Scientist: The target is a DUF4031 domain-containing protein: MTVYIDPPAWPGHGRMWSHLVSDASFDELHAFAARLGVPRRAFERDHYDIPEHRYADAVRAGAVEVGSREVVRLLRAAGLRRRKGRAQRRSS

The starting antibody Fv, numbered sequentially along each of its heavy (HC) and light (LC) chains, is: VH: QVQLVQSGAEVKKPGSSVKVSCKASGYTSINSKVSWVRQAPGQGLEYLGIIYLYSGFTNYNEKFKGRVTITADKSTSTAYMELSSLRSEDTAVYYCARQSFVSRNGEYGKVVWGQGTMVTVSS VL: DVVMTQSPLSLPVTLGQPASISCRSSQSLQDDDGVNGLYWFQQRPGQSPRRLIYEGSKRDSGVPDRFSGSGSGTDFTLKISRVEAEDVGVYYCMQSHQFPYTFGQGTKLEIK

Backbone model:
Amino acid sequence: MTVYIDPPAWPGHGRMWSHLVSDASFDELHAFAARLGVPRRAFERDHYDIPEHRYADAVRAGAVEVGSREVVRLLRAAGLRRRKGRAQRRSS
Amino acid sequence: QVQLVQSGAEVKKPGSSVKVSCKASGYTSINSKVSWVRQAPGQGLEYLGIIYLYSGFTNYNEKFKGRVTITADKSTSTAYMELSSLRSEDTAVYYCARQSFVSRNGEYGKVVWGQGTMVTVSS
Amino acid sequence: DVVMTQSPLSLPVTLGQPASISCRSSQSLQDDDGVNGLYWFQQRPGQSPRRLIYEGSKRDSGVPDRFSGSGSGTDFTLKISRVEAEDVGVYYCMQSHQFPYTFGQGTKLEIK
């Protein structure tokens, strides 16, 4: 069970952001983010948004550095990929 | 340790352009950003812009309104800053500064500065 | 643009005495996780700038512990507990909360 992070490459709110993902579960991801002190509101569908100044903290906590395309591959392989506008509000 | 070496001093006429290089040596990572800052003689520091090396994303201080272009060559570990339509007010020392998002030791990278490049604009 | 205002702009100090430099921003520099995008730089005569403090209060490695940063939001302070001859130079605060990043005017520290 491993948590991964890609380089700060995504602009937003005057800074650059990384994606933090799990290859196993959202529960693992939430627990990892909590240890970093990253607030739950930074969770977006299938990843946490990590600002550039917190990148090193994530790596030090055990996140494995990967490229941005690898993040998508890891999420798909784990069955965790949730695109915008997909799988939301599934009713019975 | 990363070291930054900038290109040499330049004397330019008003209306021309200058391109300053900033070469990194030692341990380098594309997971880094390079900033450009200038200092007019006897004055304070002024931020020009930044490039994120992994993505190529750039951001520029609007004060310079399209006169600044920042690029990087990943194969030579060199960043460039080009300032066009030079004016006498652009006379300054130009610095590059580089920061890795994580160092070899797993720490948030220190900011390393180049030695500075004097650009003199005179008629 | 975020305006950074330093005071004093000139700071003559007797060797061995404390020094304090104030930096105020036109808007809060604190992000969602409580971190302040505020840096302190030192520029010794004839040298490139050197970062001393990041995130408002954290010292870079190799920076003497007589340097300390404090403050939050809009008000920040750099303190030197005992000024030494090597501390002569100009000190700048800078914000990295919002682009473009902006510096204070600088505080020139001199030995009386």
């Amino acid at each position: 069970m491993t948590v991964y992070i890609d380089p700060p490459a995504w602009p937003g709110h005057g800074r650059m952001w990384s994606h933090l993902v799990s290859d196993a579960s959202f529960d693992e991801l939430h627990a990892f983010a909590a240890r970093l002190g990253v607030p739950r509101r930074a969770f977006e569908r299938d990843h946490y948004d990590i600002p550039e100044h917190r990148y090193a903290d994530a790596v030090r906590a055990g996140a494995v550095e990967v490229g941005s395309r690898e993040v998508v591959r890891l999420l798909r392989a784990a069955g965790l990929r949730r695109r915008k506008g997909r799988a939301q509000r599934r009713s019975s | 340790q990363v070291q930054l070496v900038q290109s040499g001093a330049e004397v330019k006429k008003p209306g021309s352009s200058v391109k300053v290089s900033c070469k990194a040596s030692g341990y380098t990572s594309i997971n880094s950003k390079v900033s450009w800052v200038r200092q007019a003689p006897g004055q304070g520091l002024e931020y020009l812009g930044i490039i994120y090396l992994y993505s190529g994303f750039t951001n520029y201080n609007e004060k310079f309104k399209g006169r600044v272009t920042i690029t990087a060559d990943k194969s030579t570990s060199t960043a460039y800053m080009e300032l066009s339509s030079l004016r006498s007010e652009d006379t300054a020392v130009y610095y590059c500064a580089r920061q890795s998002f994580v160092s070899r030791n797993g720490e948030y990278g220190k900011v390393v500065w180049g030695q500075g490049t004097m650009v003199t604009v005179s008629s | 643009d975020v305006v950074m205002t330093q005071s004093p702009l000139s700071l003559p100090v007797t060797l061995g005495q404390p020094a304090s430099i104030s930096c105020r921003s036109s808007q809060s520099l604190q992000d969602d996780d409580g971190v302040n995008g505020l840096y302190w730089f030192q520029q010794r005569p004839g040298q490139s700038p050197r970062r001393l403090i990041y995130e408002g209060s954290k010292r870079d490695s190799g920076v003497p512990d007589r340097f300390s940063g404090s403050g939050s939001g809009t008000d920040f302070t750099l303190k030197i507990s005992r000024v030494e001859a090597e501390d002569v130079g100009v000190y700048y605060c800078m914000q990295s909360h919002q682009f473009p990043y902006t510096f204070g005017q600088g505080t020139k520290l001199e030995i009386k």

All structures and effects on binding are computed predictions, not measurements.

What does HC F57Y + LC D31Y do?

Colleague: It ranks higher and becomes the parent sequence. HC Y57 keeps the packing against target P11 and M16. LC Y31 lies against target R15, replacing a salt bridge there and a hydrogen bond to target H53, which LC D33 now supplies. Other LC polar contacts disappear, so aromatic packing may compensate, but neither mutation can be credited alone.

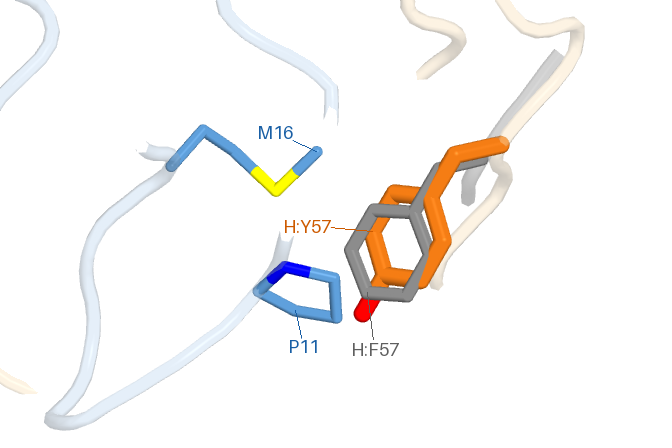
HC F57Y beside target P11 and M16, with the old side chain gray, the new one orange and target residues blue. The close-ups each come from a single predicted structure, whose polar contacts are dashed; only those that persist from model to model count as bonds in the text.

Scientist: And HC Y57F + LC Y31P?

Colleague: That variant ranks lower. Both positions keep their partners, target P11 and M16 for the HC residue and target R15 for the LC residue. Proline may cover arginine less well or constrain the loop, though the lost HC hydroxyl could also matter.

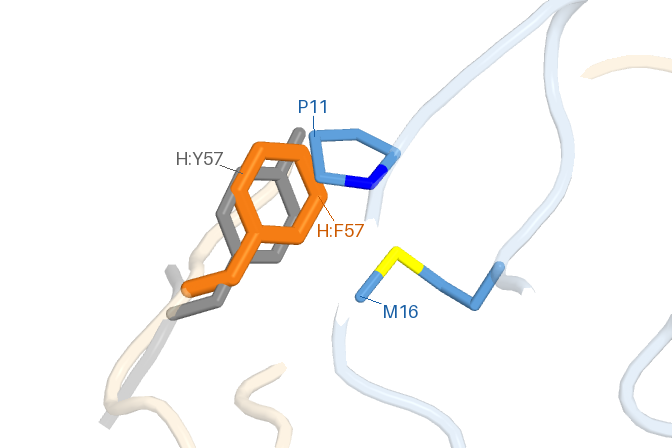
HC Y57F with target P11 and M16.

Scientist: What about LC D32N + LC D33I?

Colleague: It is predicted to bind far worse. LC D32 only grazes target R41, but LC D33 has a salt bridge to target R15 and a hydrogen bond to target H53. Neither replacement holds a contact, suggesting that this basic patch favors negative charge.

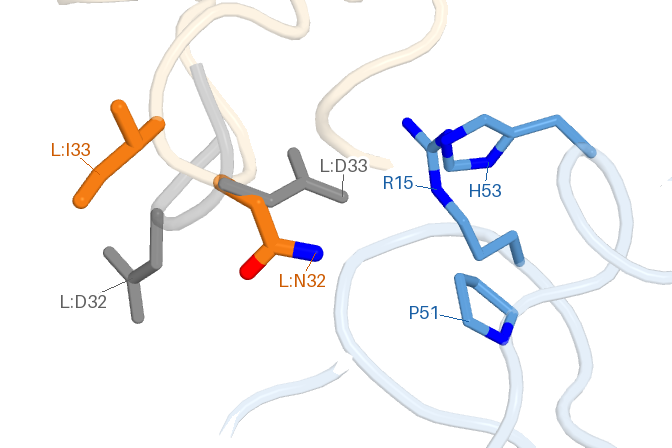
LC D32N + LC D33I with target R15, P51 and H53.

Scientist: How does HC F101I fare?

Colleague: It ranks higher and is carried forward. Isoleucine touches the same target residues as phenylalanine: P8, E52 and Y55. The contacts do not explain the gain, though a compact, branched side chain may fit more comfortably.

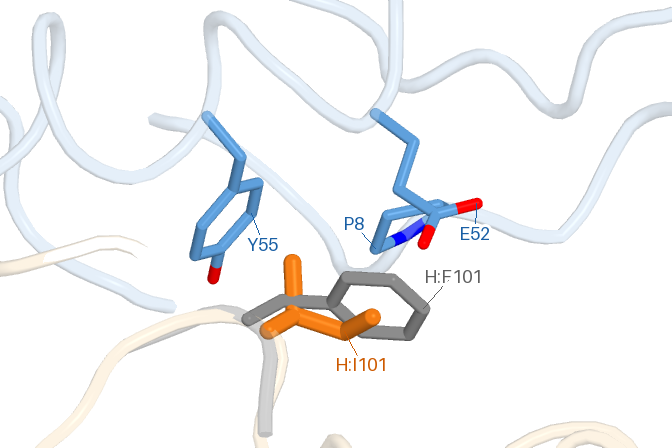
HC F101I among target P8, E52 and Y55.

Scientist: What happens with HC G106S + LC V35I?

Colleague: Predicted binding is much worse. The backbone hydrogen bond from HC G106 to target R60 disappears, and HC V102 leaves target Y55 and A56. LC I35 still meets target H53, as valine does. Glycine may allow a loop shape that serine disfavors, but its effect is not isolated.

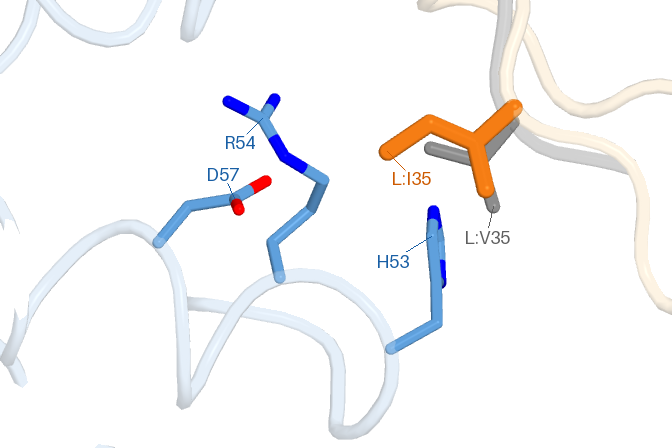
LC V35I near target H53, R54 and D57, with the old binder overlaid on the new pose.

Scientist: And HC Y52D + LC Y31V?

Colleague: This ranks far lower. In the parent sequence, HC Y52 rests against target M16 and E52 and hydrogen-bonds to the latter, while LC Y31 covers target R15. The variant cannot be placed reliably, so repulsion between the new aspartate and target E52 is only a possibility.

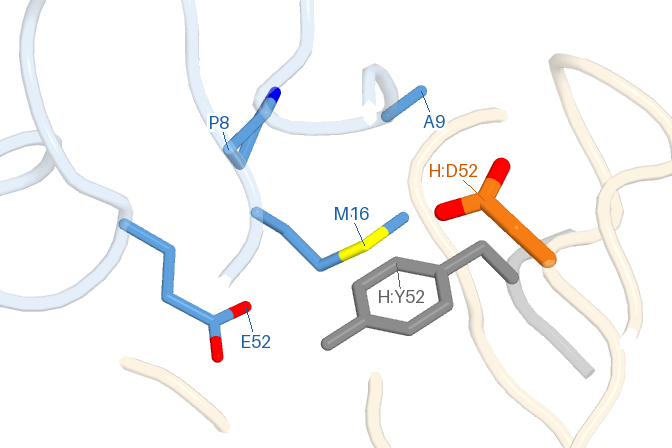
HC Y52D with target P8, A9, M16 and E52.

Scientist: What comes of HC Y108W + LC D33R?

Colleague: It ranks much lower. HC Y108 hydrogen-bonds to target E52 and touches target H53, whereas tryptophan meets target Y55 and A56 in a shifted pose. LC R33 loses the salt bridge to target R15 and puts positive charge beside target R54, which is probably unfavorable.

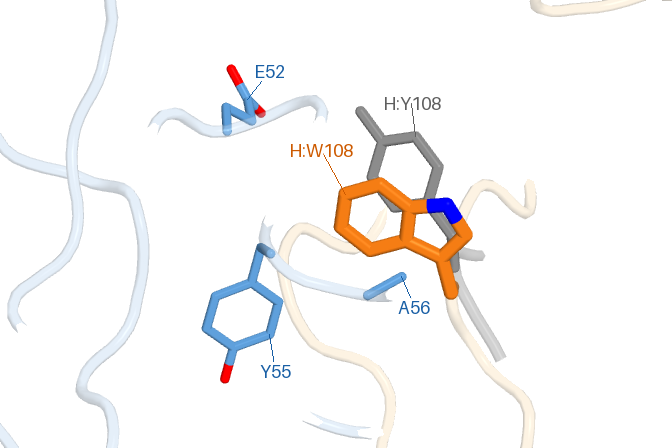
HC Y108W near target E52, Y55 and A56, with the old binder overlaid on the new pose.

Scientist: How about HC N31G + HC I101L?

Colleague: The pair is predicted to bind far worse. Glycine gives up asparagine's hydrogen bond to target Y55 and most of its contact with target P7. Leucine keeps isoleucine's partners, while LC D33 loses its salt bridge. The missing amide is a plausible cause, though leucine's shape may contribute.

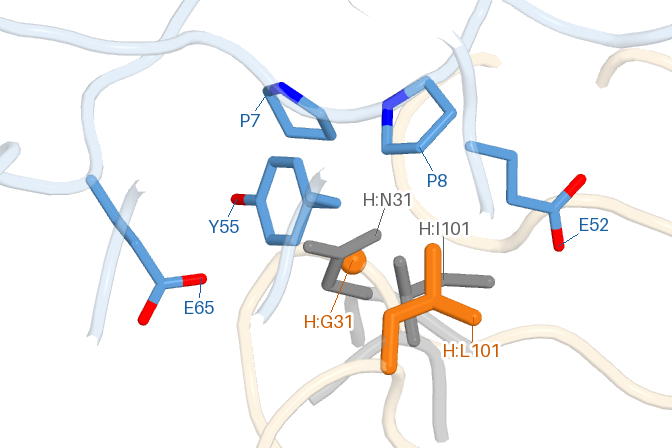
HC N31G + HC I101L with target P7, P8, E52, Y55 and E65.

Scientist: And HC Y108S + LC D33Q?

Colleague: It ranks lower. Serine merely brushes target A56, abandoning tyrosine's contacts with target E52 and H53. Glutamine trades the salt bridge to target R15 for hydrogen bonds to target R54 and the target G37 backbone, apparently too little to offset the losses.

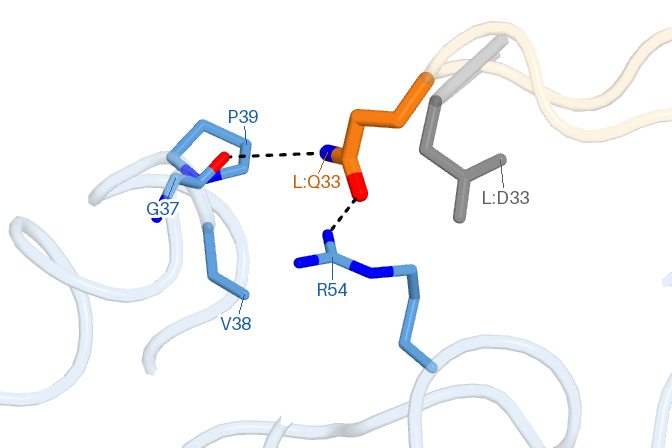
LC D33Q near target G37, V38, P39 and R54, with the old binder overlaid on the new pose.

Scientist: What does HC V102Y do?

Colleague: It is predicted to bind worse. Tyrosine retains valine's packing against target Y55 and A56 and also reaches target V59 and E65. Those contacts do not explain the decline; perhaps the bulky ring is awkward to accommodate against this helix.

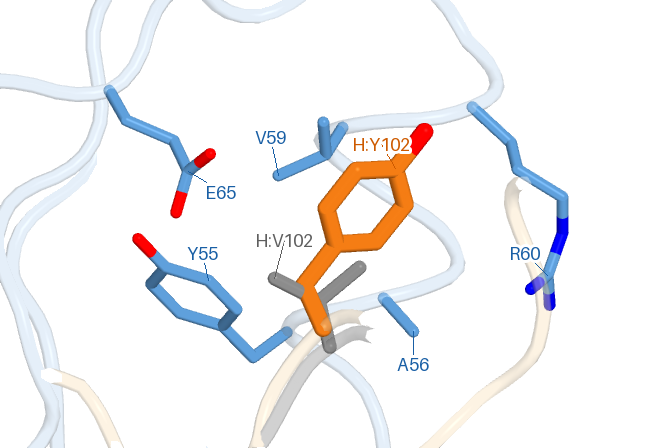
HC V102Y with target Y55, A56, V59, R60 and E65.

Scientist: What about HC N31G + HC G106S?

Colleague: Together they rank far lower. Neither position keeps a stable contact, so the hydrogen bonds to target Y55 and R60 are gone. The pose moves, and HC I101 separates from target E52 and Y55. A new salt bridge from LC D32 to target R41 appears insufficient.

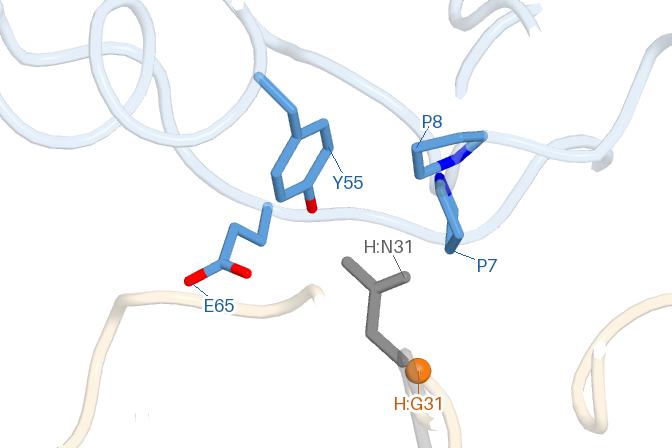
HC N31G with target P7, P8, Y55 and E65.

Scientist: And HC G56D?

Colleague: It ranks about level, so the parent sequence stays. Neither residue engages the target steadily. The pose shifts, bringing HC Y54 against target A9 and W10 while HC N31 leaves target P7 and Y55, so gains and losses may cancel.

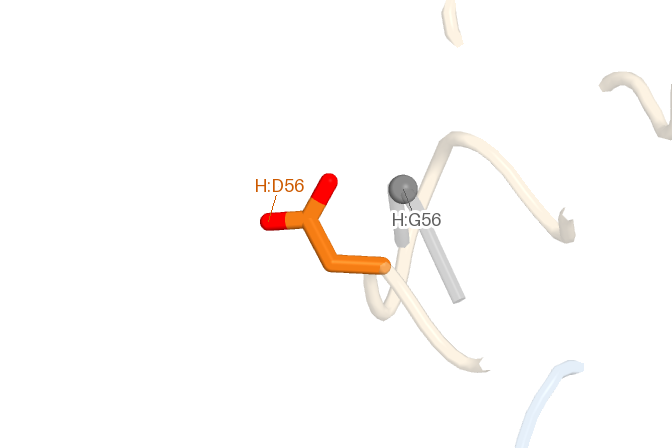
HC G56D, with no target residue near enough to draw.

Scientist: How does HC Y54L compare?

Colleague: Its predicted binding is far worse. Leucine still touches target P7 but lacks tyrosine's hydrogen bond to the target S68 backbone. As the only mutation, it suggests that greasy contact cannot replace the ring's reach and hydroxyl.

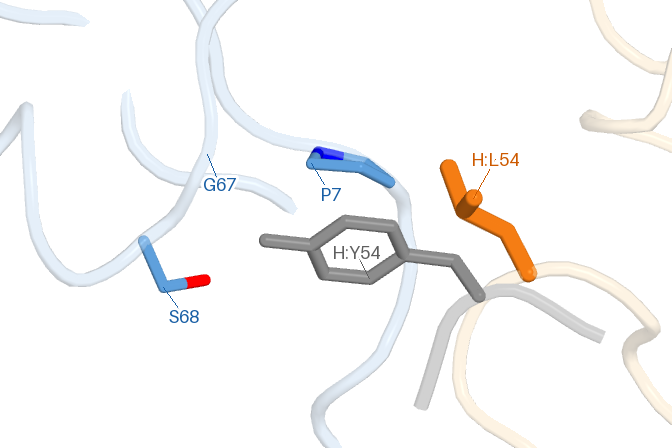
HC Y54L with target P7, G67 and S68.

Scientist: What happens with HC N31L + HC Y52R?

Colleague: The variant ranks far lower. Its pose is too uncertain to assign contacts. Leucine cannot reproduce asparagine's hydrogen bond to target Y55, and arginine, despite complementing target E52 in charge, may fit poorly where tyrosine meets target M16.

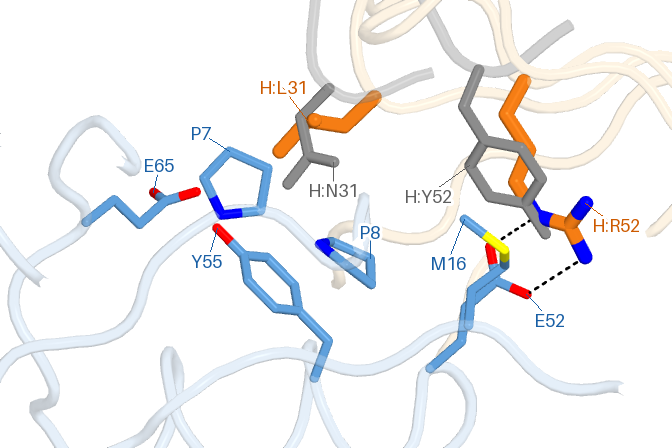
HC N31L + HC Y52R with target P7, P8, M16, E52, Y55 and E65.

Scientist: And HC I101V + HC G106Q?

Colleague: It is predicted to bind much worse. The shorter valine keeps target P8 but no longer reaches target E52 or Y55, and glutamine loses glycine's backbone bond to target R60. Either change could loosen the hold of HC CDR3 on the helix.

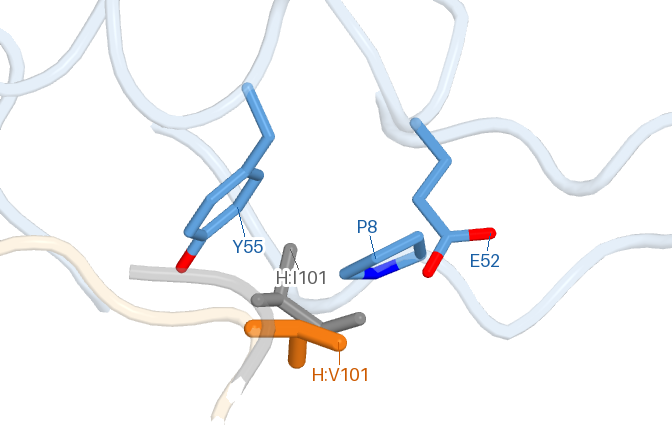
HC I101V with target P8, E52 and Y55.

Scientist: What about LC H97Y + LC F99L?

Colleague: It ranks higher and becomes the parent sequence. LC Y97, like histidine, only skims the target. LC F99 has no stable contact, but leucine forms a backbone-to-backbone hydrogen bond with target G14, which LC Q98 now touches too. LC D33 switches its salt bridge from target R15 to target R54. LC CDR3 may settle closer, though either mutation could be responsible.

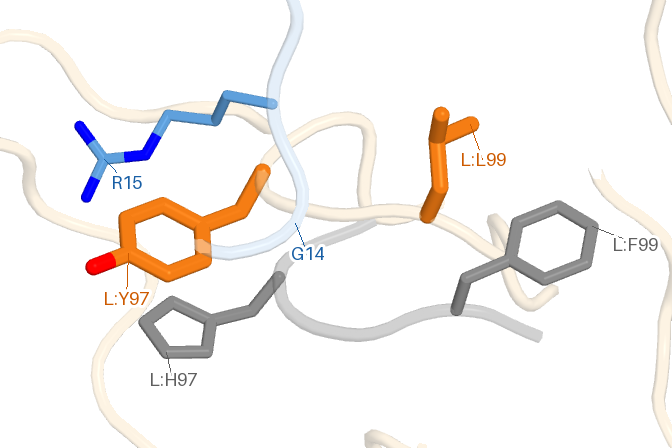
LC H97Y + LC F99L with target G14 and R15.

Scientist: Which design ranks highest overall?

Colleague: That one, which is predicted to bind far better than the start and has a confidently modelled interface. It carries HC F57Y + HC F101I + LC D31Y + LC H97Y + LC F99L: VH: QVQLVQSGAEVKKPGSSVKVSCKASGYTSINSKVSWVRQAPGQGLEYLGIIYLYSGYTNYNEKFKGRVTITADKSTSTAYMELSSLRSEDTAVYYCARQSIVSRNGEYGKVVWGQGTMVTVSS VL: DVVMTQSPLSLPVTLGQPASISCRSSQSLQYDDGVNGLYWFQQRPGQSPRRLIYEGSKRDSGVPDRFSGSGSGTDFTLKISRVEAEDVGVYYCMQSYQLPYTFGQGTKLEIK

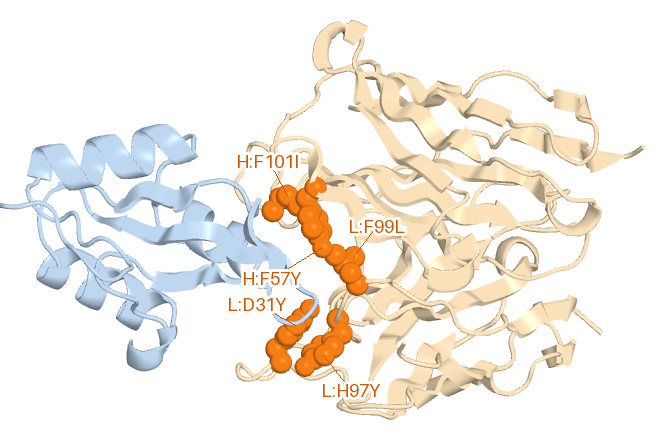
The final complex, with the target pale blue, the binder pale orange and side chains that differ from the start as orange spheres.

Scientist: So what does this target want from a binder?

Colleague: The predictions favor compact hydrophobic residues against the helix around target Y55, namely HC I101 and HC V102, plus HC Y54 reaching the target S68 backbone. These preferences rest on single mutations.

Paired mutations suggest, less firmly, keeping an amide at HC N31 for target Y55, an aromatic hydrogen-bond donor at HC Y52 for target E52, and flexible HC G106 for target R60. In the modelled complex, HC K33 also pairs with target E52, and HC Y57 covers target P11 and M16. Around target R15, H53 and R54, the predictions favor aromatic LC Y31 and acidic LC D33, with the LC L99 backbone meeting target G14.

They disfavor the aromatic rings tried at HC 101 and HC 102, positive charge beside target R54, and stripping away the HC hydrogen bonds. Touching more of the target does not by itself improve predicted binding.